# Antibody Fv variants against a bacterial cupin domain-containing protein

The target is a bacterial cupin domain-containing protein: MKKNANLYDPSSASLSEEVTETLYVDEWVRIERIISTGQASPEGFWYDQKENEWVCVLEGQGAIQWEDGSTKVLDRGEWVLIPAHVRHRVLSTSATPPCIWLAFFWKC

The starting Fv, with heavy (H:) and light (L:) chains each numbered sequentially, is: VH: QVQLQQWGAGLLKPSETLSLTCAVYGGPFSGYYWSWIRQPPGKGLEWIGEINSSGRTNYNPSLKSRVTMSVDTSKNQFSLKVSSVTAADTAVYFCARVNFLLFAMDVWGKGTTVTVSS VL: QSVLTQPPSASGTPGQRVSISCSGSSSRIRYSSVWWYQQLPGTAPKLLIFSNNLRPSGVPDRFSGSKSGTSASLAISGLRSEDEADYYCAAELARTGDVVFGTGTKVTVL

This is the structural model for those sequences.
């Protein structure tokens, strides 16, 4: 049964674990909703991903750190573009309220 | 439909270099990664590495010192070399297309059996 | 070395449900998508599940995948004799793009 879900409705999301939901995917683009409740990247971990990424925070707060040490704290409605292979990590996410991310990934 | 056809020498002596080639038919070469995977007799799958059309590579760290991959974009081909082979390199070798938006190797070659004599 | 651990075997009778676990370090499973392959004897692996729980076109809905915390699982409901095969999980480490396959599970239909 087809259903368009509300991005702000966490539905069955667990508060103890980060939940990633693929909303759409094809040969060219992937769209994800990610719900974090305080999770962050482990010490020494860096993403170095094949995809370009556009990500925004729909609720709560998330912070991203780049390899050069710079950071960006994203409040509700704020976004960043992360080109392919640009190293970054999730520095922090809010638990109350949970941080809701909307992410778009595509090929160069 | 996308198809992968692979070939190369199937019988080697210790210390020789394994060389395999995979050709891509029926679809674009760019916009994907291309991977090699091996399976020793009766054993599981082991990822060897991947390459894209611009020559960017990522290799299994345990094999990296012996592995070289290359592309020939004019022929839509990619190749694997494994130097200094031993009996431990005896396996069926597969090439595969990596669609990294799907997190999947979604098209596979039929496999090439490589035997390293003892 | 990074390893995704699966039970070496699983079995059931036709019509039953069989589940296969896939576990590794919590950081690898938690931070990457898991996919599953079916390998019939003498053939190349075939993609069965991608993005933890999505099925490619042509894969029956009696195959289902899930991921929770430190582990992933493949379930085969309504087991059929043609499901007798080896099954492998795999994950890609988002940091480097390294791919790790599971140790493999041989499913036997009794």
């Amino acid at each position: 049964m087809k259903k368009n879900a509300n991005l702000y409705d966490p539905s069955s999301a667990s508060l103890s674990e980060e939940v990633t939901e693929t909303l759409y995917v094809d040969e060219w683009v992937r769209i994800e909703r990610i719900i974090s409740t305080g999770q962050a990247s482990p010490e020494g971990f860096w993403y170095d991903q094949k995809e370009n990424e556009w990500v925004c925070v729909l609720e709560g707060q998330g912070a991203i750190q780049w390899e050069d040490g710079s950071t960006k704290v994203l409040d509700r409605g704020e976004w960043v573009l992360i080109p392919a292979h640009v190293r970054h990590r999730v520095l922090s996410t809010s638990a109350t309220p949970p941080c809701i991310w909307l992410a778009f990934f595509w090929k160069c | 439909q996308v198809q992968l056809q692979q070939w190369g020498a199937g019988l080697l002596k210790p210390s020789e270099t394994l060389s395999l080639t995979c050709a891509v038919y029926g679809g674009p070469f760019s916009g994907y990664y291309w991977s090699w995977i091996r399976q020793p007799p009766g054993k599981g799958l082991e990822w060897i590495g991947e390459i894209n059309s611009s020559g960017r590579t990522n290799y299994n760290p345990s094999l990296k010192s012996r592995v070289t991959m290359s592309v020939d974009t004019s022929k839509n081909q990619f190749s694997l070399k494994v130097s200094s082979v031993t009996a431990a390199d005896t396996a069926v070798y597969f090439c595969a297309r990596v669609n990294f938006l799907l997190f999947a190797m979604d098209v596979w070659g039929k496999g090439t059996t490589v035997t390293v004599s003892s | 070395q990074s390893v995704l651990t699966q039970p070496p075997s699983a079995s059931g009778t036709p019509g039953q449900r069989v589940s296969i676990s896939c576990s590794g370090s919590s950081s690898r499973i938690r931070y990457s998508s898991v996919w599953w392959y079916q390998q019939l004897p003498g053939t190349a692996p075939k993609l069965l599940i991608f993005s933890n729980n999505l099925r490619p076109s042509g894969v029956p809905d009696r195959f289902s995948g899930s991921k929770s915390g430190t582990s992933a699982s493949l379930a085969i409901s309504g087991l059929r004799s043609e499901d007798e095969a080896d099954y492998y999980c795999a994950a890609e480490l988002a940091r480097t793009g390294d791919v790790v396959f599971g140790t493999g599970t041989k499913v036997t239909v009794l």

Every structure and outcome described here is computed, and none rests on a binding measurement.

1. What happens when H:G31D/H:Y33H puts an acid and a histidine into CDR-H1? Result: a large predicted loss, so the starting design remains the reference, the best design so far. In it, the backbone of H:Gly31 hydrogen bonds to target Lys107, and H:Tyr33 lies against target Lys50. An aspartate near a lysine might look attractive, but the mutant cannot be placed reliably on the target. Losing either glycine's flexibility or tyrosine's broad ring could be responsible.

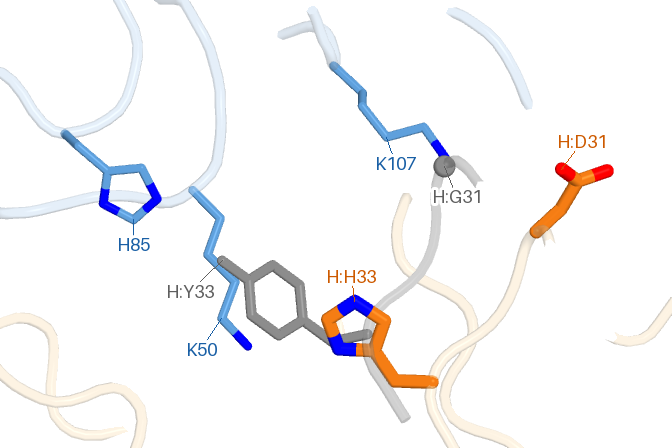
H:G31D/H:Y33H is shown with old side chains in gray, new ones in orange, and target Lys50, His85 and Lys107 in blue. Only one of the repeated predictions is pictured each time, with dashes for its possible hydrogen bonds; the text goes by what most predictions agree on, which may be fewer bonds.

2. How does the Fv fare with valine in both CDR3 loops, H:L101V/L:R95V? Result: the predicted loss is large. H:Leu101 normally contacts target Trp28, Val29, Phe105, Trp106 and Lys107, while its backbone hydrogen bonds to target Arg30. L:Arg95 rests on target Phe45 and Trp46. Valine may be too short at either site, but the mutant has no dependable modelled complex, and the two effects cannot be separated.

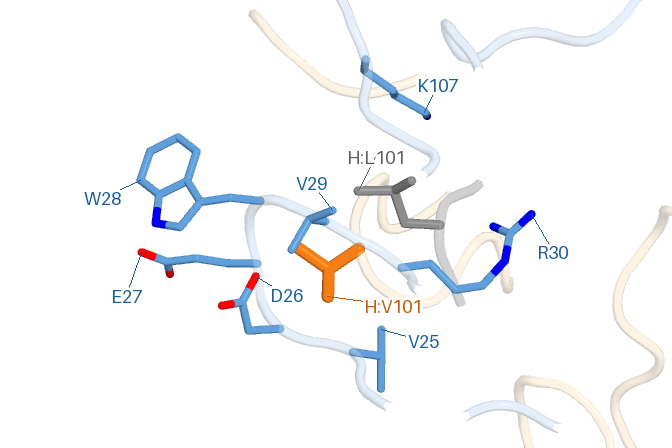
H:L101V is shown with target residues Val25 through Arg30 and Lys107.

3. What about a larger side chain at the same heavy-chain position, H:L101Y? Result: another large predicted loss, this time from a single substitution. The extensive contacts of leucine give way to an uncertain binding arrangement. A likely explanation is that this largely hydrophobic site cannot accommodate a long, rigid ring with a polar tip.

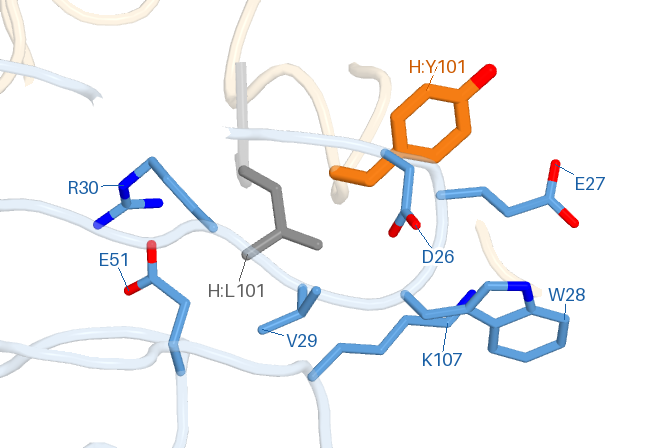
H:L101Y is shown near target Trp28, Val29, Arg30 and Lys107.

4. What does adding a side chain in CDR-L3 with L:G97L do? Result: a predicted gain, and this mutant becomes the reference. Glycine only grazes target Lys50, whereas leucine settles against target Asp48. Elsewhere, H:Tyr32 comes into contact with target Glu27. Leucine probably fills unused space, since even a charged target residue offers carbon atoms to pack against.

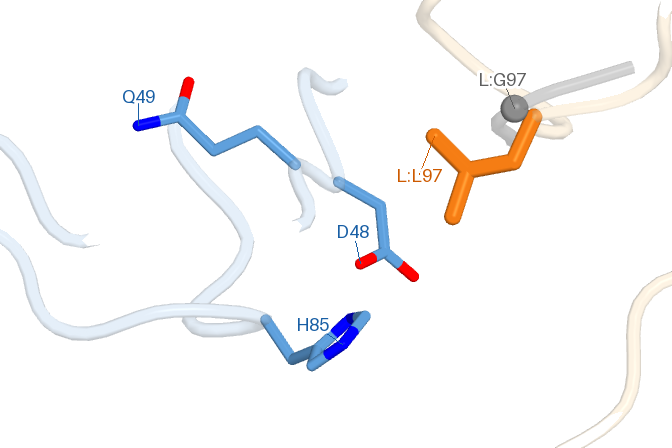
L:G97L is shown with target Asp48, Gln49 and His85.

5. How does extra bulk play out in CDR-L2, with L:L54W? Result: the substitution brings a predicted loss and is dropped. Leucine touches target Thr22, and tryptophan extends that contact to Leu23 and Val25, but H:Tyr32 parts from target Glu27. The large ring may shift how the Fv sits, so touching more residues need not mean a better fit.

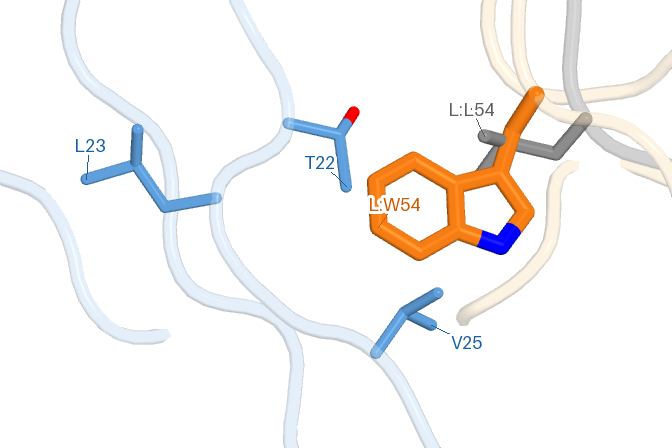
L:L54W is shown beside target Thr22, Leu23 and Val25.

6. What follows when H:F100I trades a CDR-H3 ring for a branched side chain? Result: a predicted loss, leaving the reference unchanged. Phenylalanine spans target Lys50, Glu51 and Lys107, while isoleucine reaches only the two lysines. The contact between H:Tyr32 and target Glu27 also goes. The flat ring seems to cover these long side chains more fully.

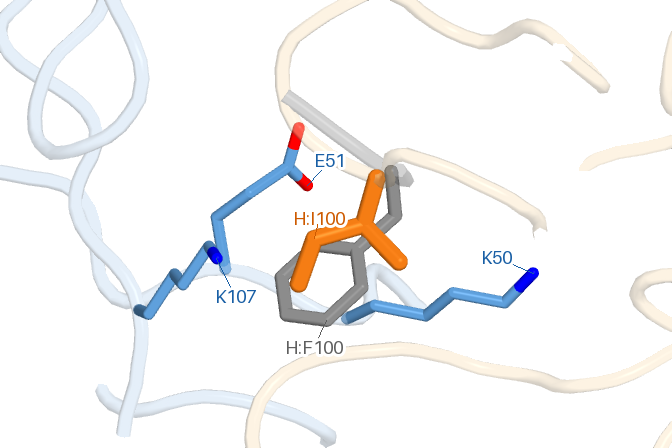
H:F100I is shown with target Lys50, Glu51 and Lys107.

7. How does CDR-L3 respond to a long, charged residue, L:A94R? Result: essentially no predicted change, and alanine stays. Alanine touches target Tyr47 and shares a backbone-to-backbone hydrogen bond with target Asp48. Arginine keeps the Tyr47 contact and adds target Phe45, but lacks that bond. The two differences may cancel.

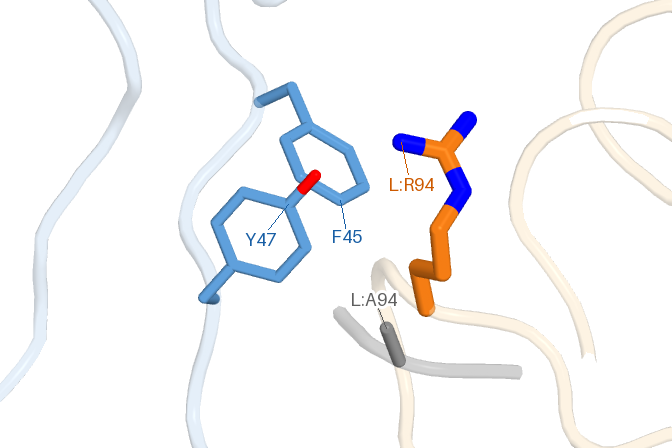
L:A94R is shown next to target Phe45 and Tyr47.

8. And if the neighboring arginine is replaced, with L:R95S? Result: a predicted gain, which is carried forward. In the reference, arginine lies on target Phe45 and hydrogen bonds to the backbone of target Gly44. Serine bonds to the backbone of target Trp46 instead, while L:Ala94 picks up Phe45 and H:Tyr32 loses target Glu27. In the starting model, L:Arg95 sits near target Arg87, so relief from like-charge repulsion may contribute, as may reduced bulk.

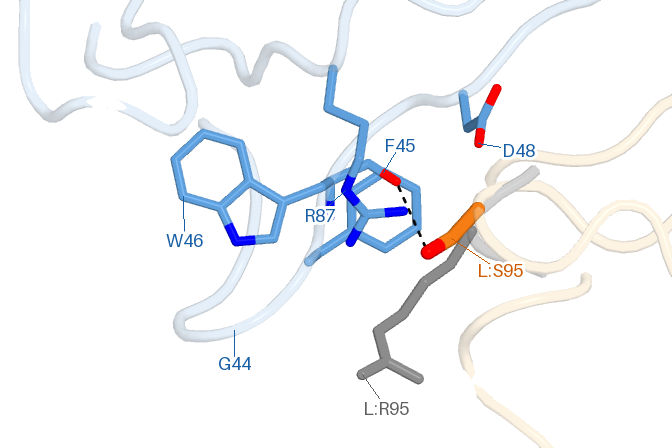
L:R95S is shown with target Gly44, Phe45, Trp46, Asp48 and Arg87.

9. With L:Ser95 in place, what does H:F100I do? Result: once more a predicted loss, so phenylalanine remains. Isoleucine again keeps target Lys50 and Lys107 but misses Glu51, which is consistent with poorer coverage. In the light chain, L:Ala94 regains its backbone bond to target Asp48 as L:Ser95 loses its bond to target Trp46.

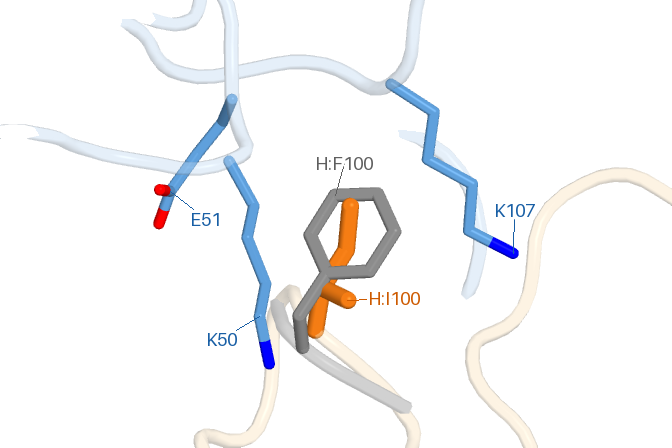
H:F100I is shown among target Lys50, Glu51 and Lys107.

10. What if that substitution is paired with a charge reversal in CDR-L1, as H:F100I/L:R28D? Result: the pair yields a predicted gain and becomes the reference. H:Ile100 contacts target Lys50 and Glu51, giving up Lys107, and neither L:Arg28 nor L:Asp28 touches the target consistently here. L:Ala94 forms its backbone bond to target Asp48, and L:Leu97 reaches target Lys50. Gone are the salt bridge from H:Arg97 to target Glu27, the L:Ala94 contact with target Phe45, and the L:Ser95 bond to target Trp46. Since H:F100I alone loses against the same reference, L:R28D makes the difference in this pairing, although the contacts do not show why.

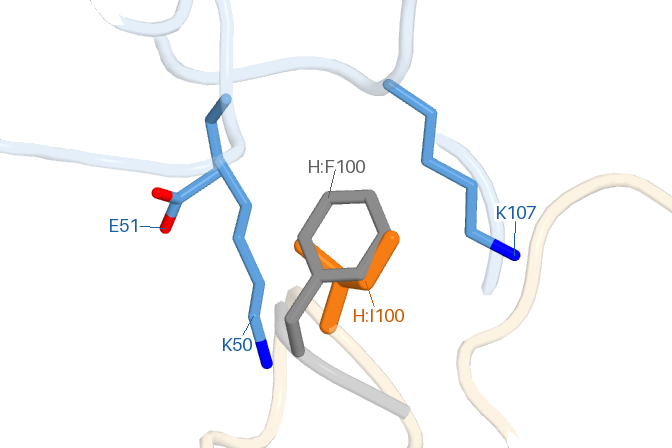
The H:F100I substitution is shown against target Lys50, Glu51 and Lys107.

11. How does a polar amide compare with a ring in CDR-H3, in H:F103Q? Result: glutamine gives a predicted gain and joins the reference. Both side chains lie against target Arg30, so the contacts alone do not explain the difference. A slimmer, flexible, polar residue plausibly suits the surroundings of this charged side chain better.

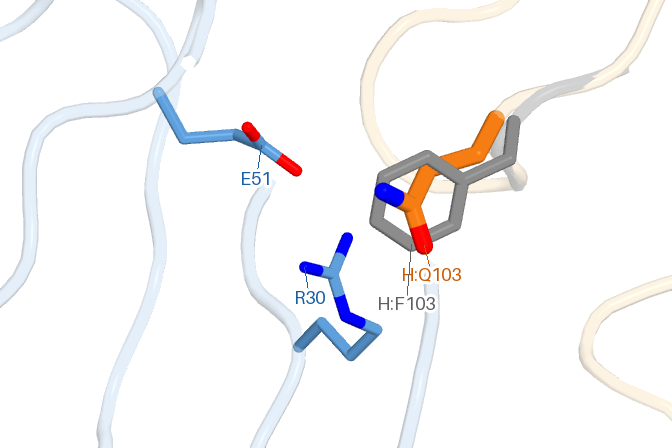
H:F103Q is shown with target Arg30 and Glu51.

12. What comes of exchanging one small polar residue for another, L:S95N? Result: the prediction is about level, and serine is kept. In the current reference serine rests against target Phe45, and asparagine does the same. The position appears to accept either compact, uncharged side chain.

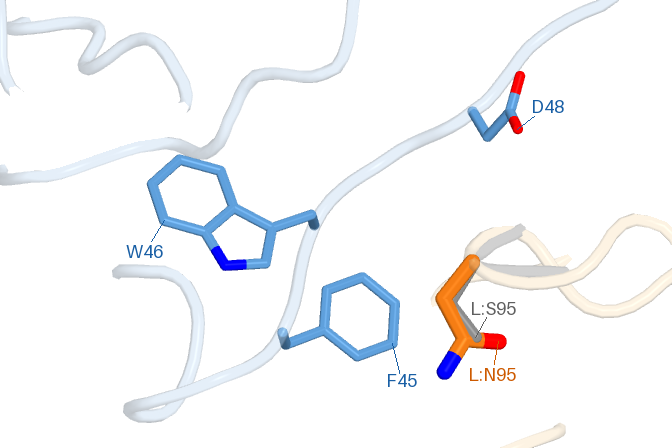
L:S95N is shown near target Phe45, Trp46 and Asp48.

13. What does a ring bearing a polar group do, in H:Q103Y? Result: a predicted loss, so glutamine stays. Tyrosine preserves the packing against target Arg30 and even adds a hydrogen bond to it. With both phenylalanine and tyrosine trailing glutamine, the likely drawback is the bulk or rigidity of the ring, which the added bond does not offset.

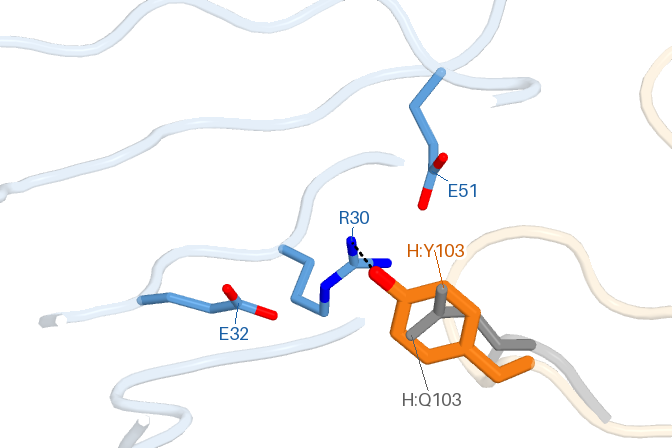
H:Q103Y is shown with target Arg30, Glu32 and Glu51.

14. How does H:L101V/L:Y31R, which alters CDR-H3 and CDR-L1, compare with the reference? Result: it shows a predicted loss, and neither substitution is kept. Valine retains the backbone bond to target Arg30 and packs against that residue, but loses target Glu27, Phe105 and Trp106. L:Arg31 keeps tyrosine's contacts with target Pro42, Phe45 and Tyr47, adding a hydrogen bond to the backbone of target Ala40. Valine's shorter reach is a plausible cause, though neither substitution is tested alone.

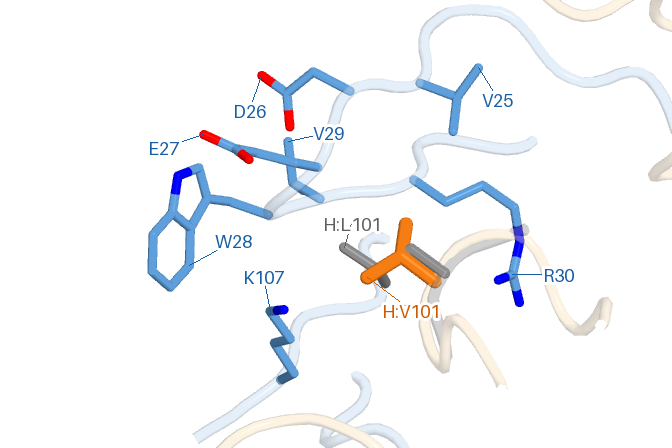
H:L101V is shown beside target Glu27, Trp28, Val29, Arg30 and Lys107.

15. What happens when two tyrosines become small polar residues, in H:Y32S/L:Y31D? Result: a large predicted loss, and the reference stands. H:Tyr32 hydrogen bonds to target Glu27, whereas serine makes no lasting contact. L:Tyr31 covers target Pro42, Phe45 and Tyr47, whereas aspartate only brushes Phe45. A new hydrogen bond from H:Tyr33 to target His85 does not compensate. Both the missing bond and a short acid facing a hydrophobic patch could contribute.

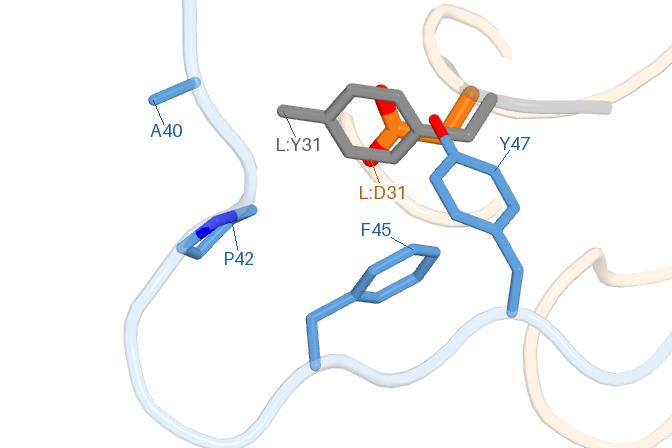
L:Y31D is shown with target Ala40, Pro42, Phe45 and Tyr47.

The best design overall is mutant 11, which carries H:F100I/H:F103Q/L:R28D/L:R95S/L:G97L. It shows a large predicted gain over the start, and its interface is modelled with confidence.

Its sequence is: VH: QVQLQQWGAGLLKPSETLSLTCAVYGGPFSGYYWSWIRQPPGKGLEWIGEINSSGRTNYNPSLKSRVTMSVDTSKNQFSLKVSSVTAADTAVYFCARVNILLQAMDVWGKGTTVTVSS VL: QSVLTQPPSASGTPGQRVSISCSGSSSDIRYSSVWWYQQLPGTAPKLLIFSNNLRPSGVPDRFSGSKSGTSASLAISGLRSEDEADYYCAAELASTLDVVFGTGTKVTVL

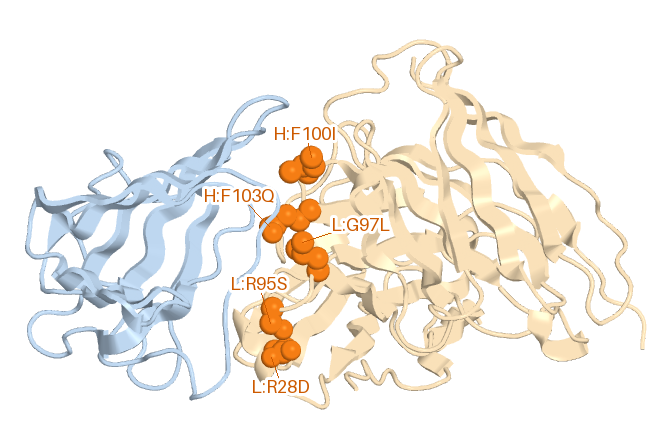
The final complex is shown with the target in pale blue, the binder in pale orange, and side chains that differ from the start as orange spheres.

Against this target, the predictions favor leucine at H:101, where it meets the target's Glu27 to Val29 and Phe105 to Lys107 segments and bonds through its backbone to Arg30. Beside target Arg30, they prefer flexible, polar glutamine at H:103. Target Lys50 is surrounded by salt bridges from H:Glu50 and L:Glu92, neither of which is varied, and by packing from H:Tyr33, H:Ile100 and L:Leu97. Isoleucine at H:100 is favored only together with L:Asp28, which touches target Phe45 in the final model.

In CDR-L3, the predictions favor leucine over glycine at L:97, against target Asp48, and a small, neutral, polar residue at L:95, beside target Phe45. They also support keeping L:Tyr31 on the target's Pro42, Phe45 and Tyr47 patch, along with H:Gly31, H:Tyr32 and H:Tyr33, although that evidence comes from paired substitutions. They argue against tyrosine and probably valine at H:101, tryptophan at L:54, and phenylalanine or tyrosine at H:103.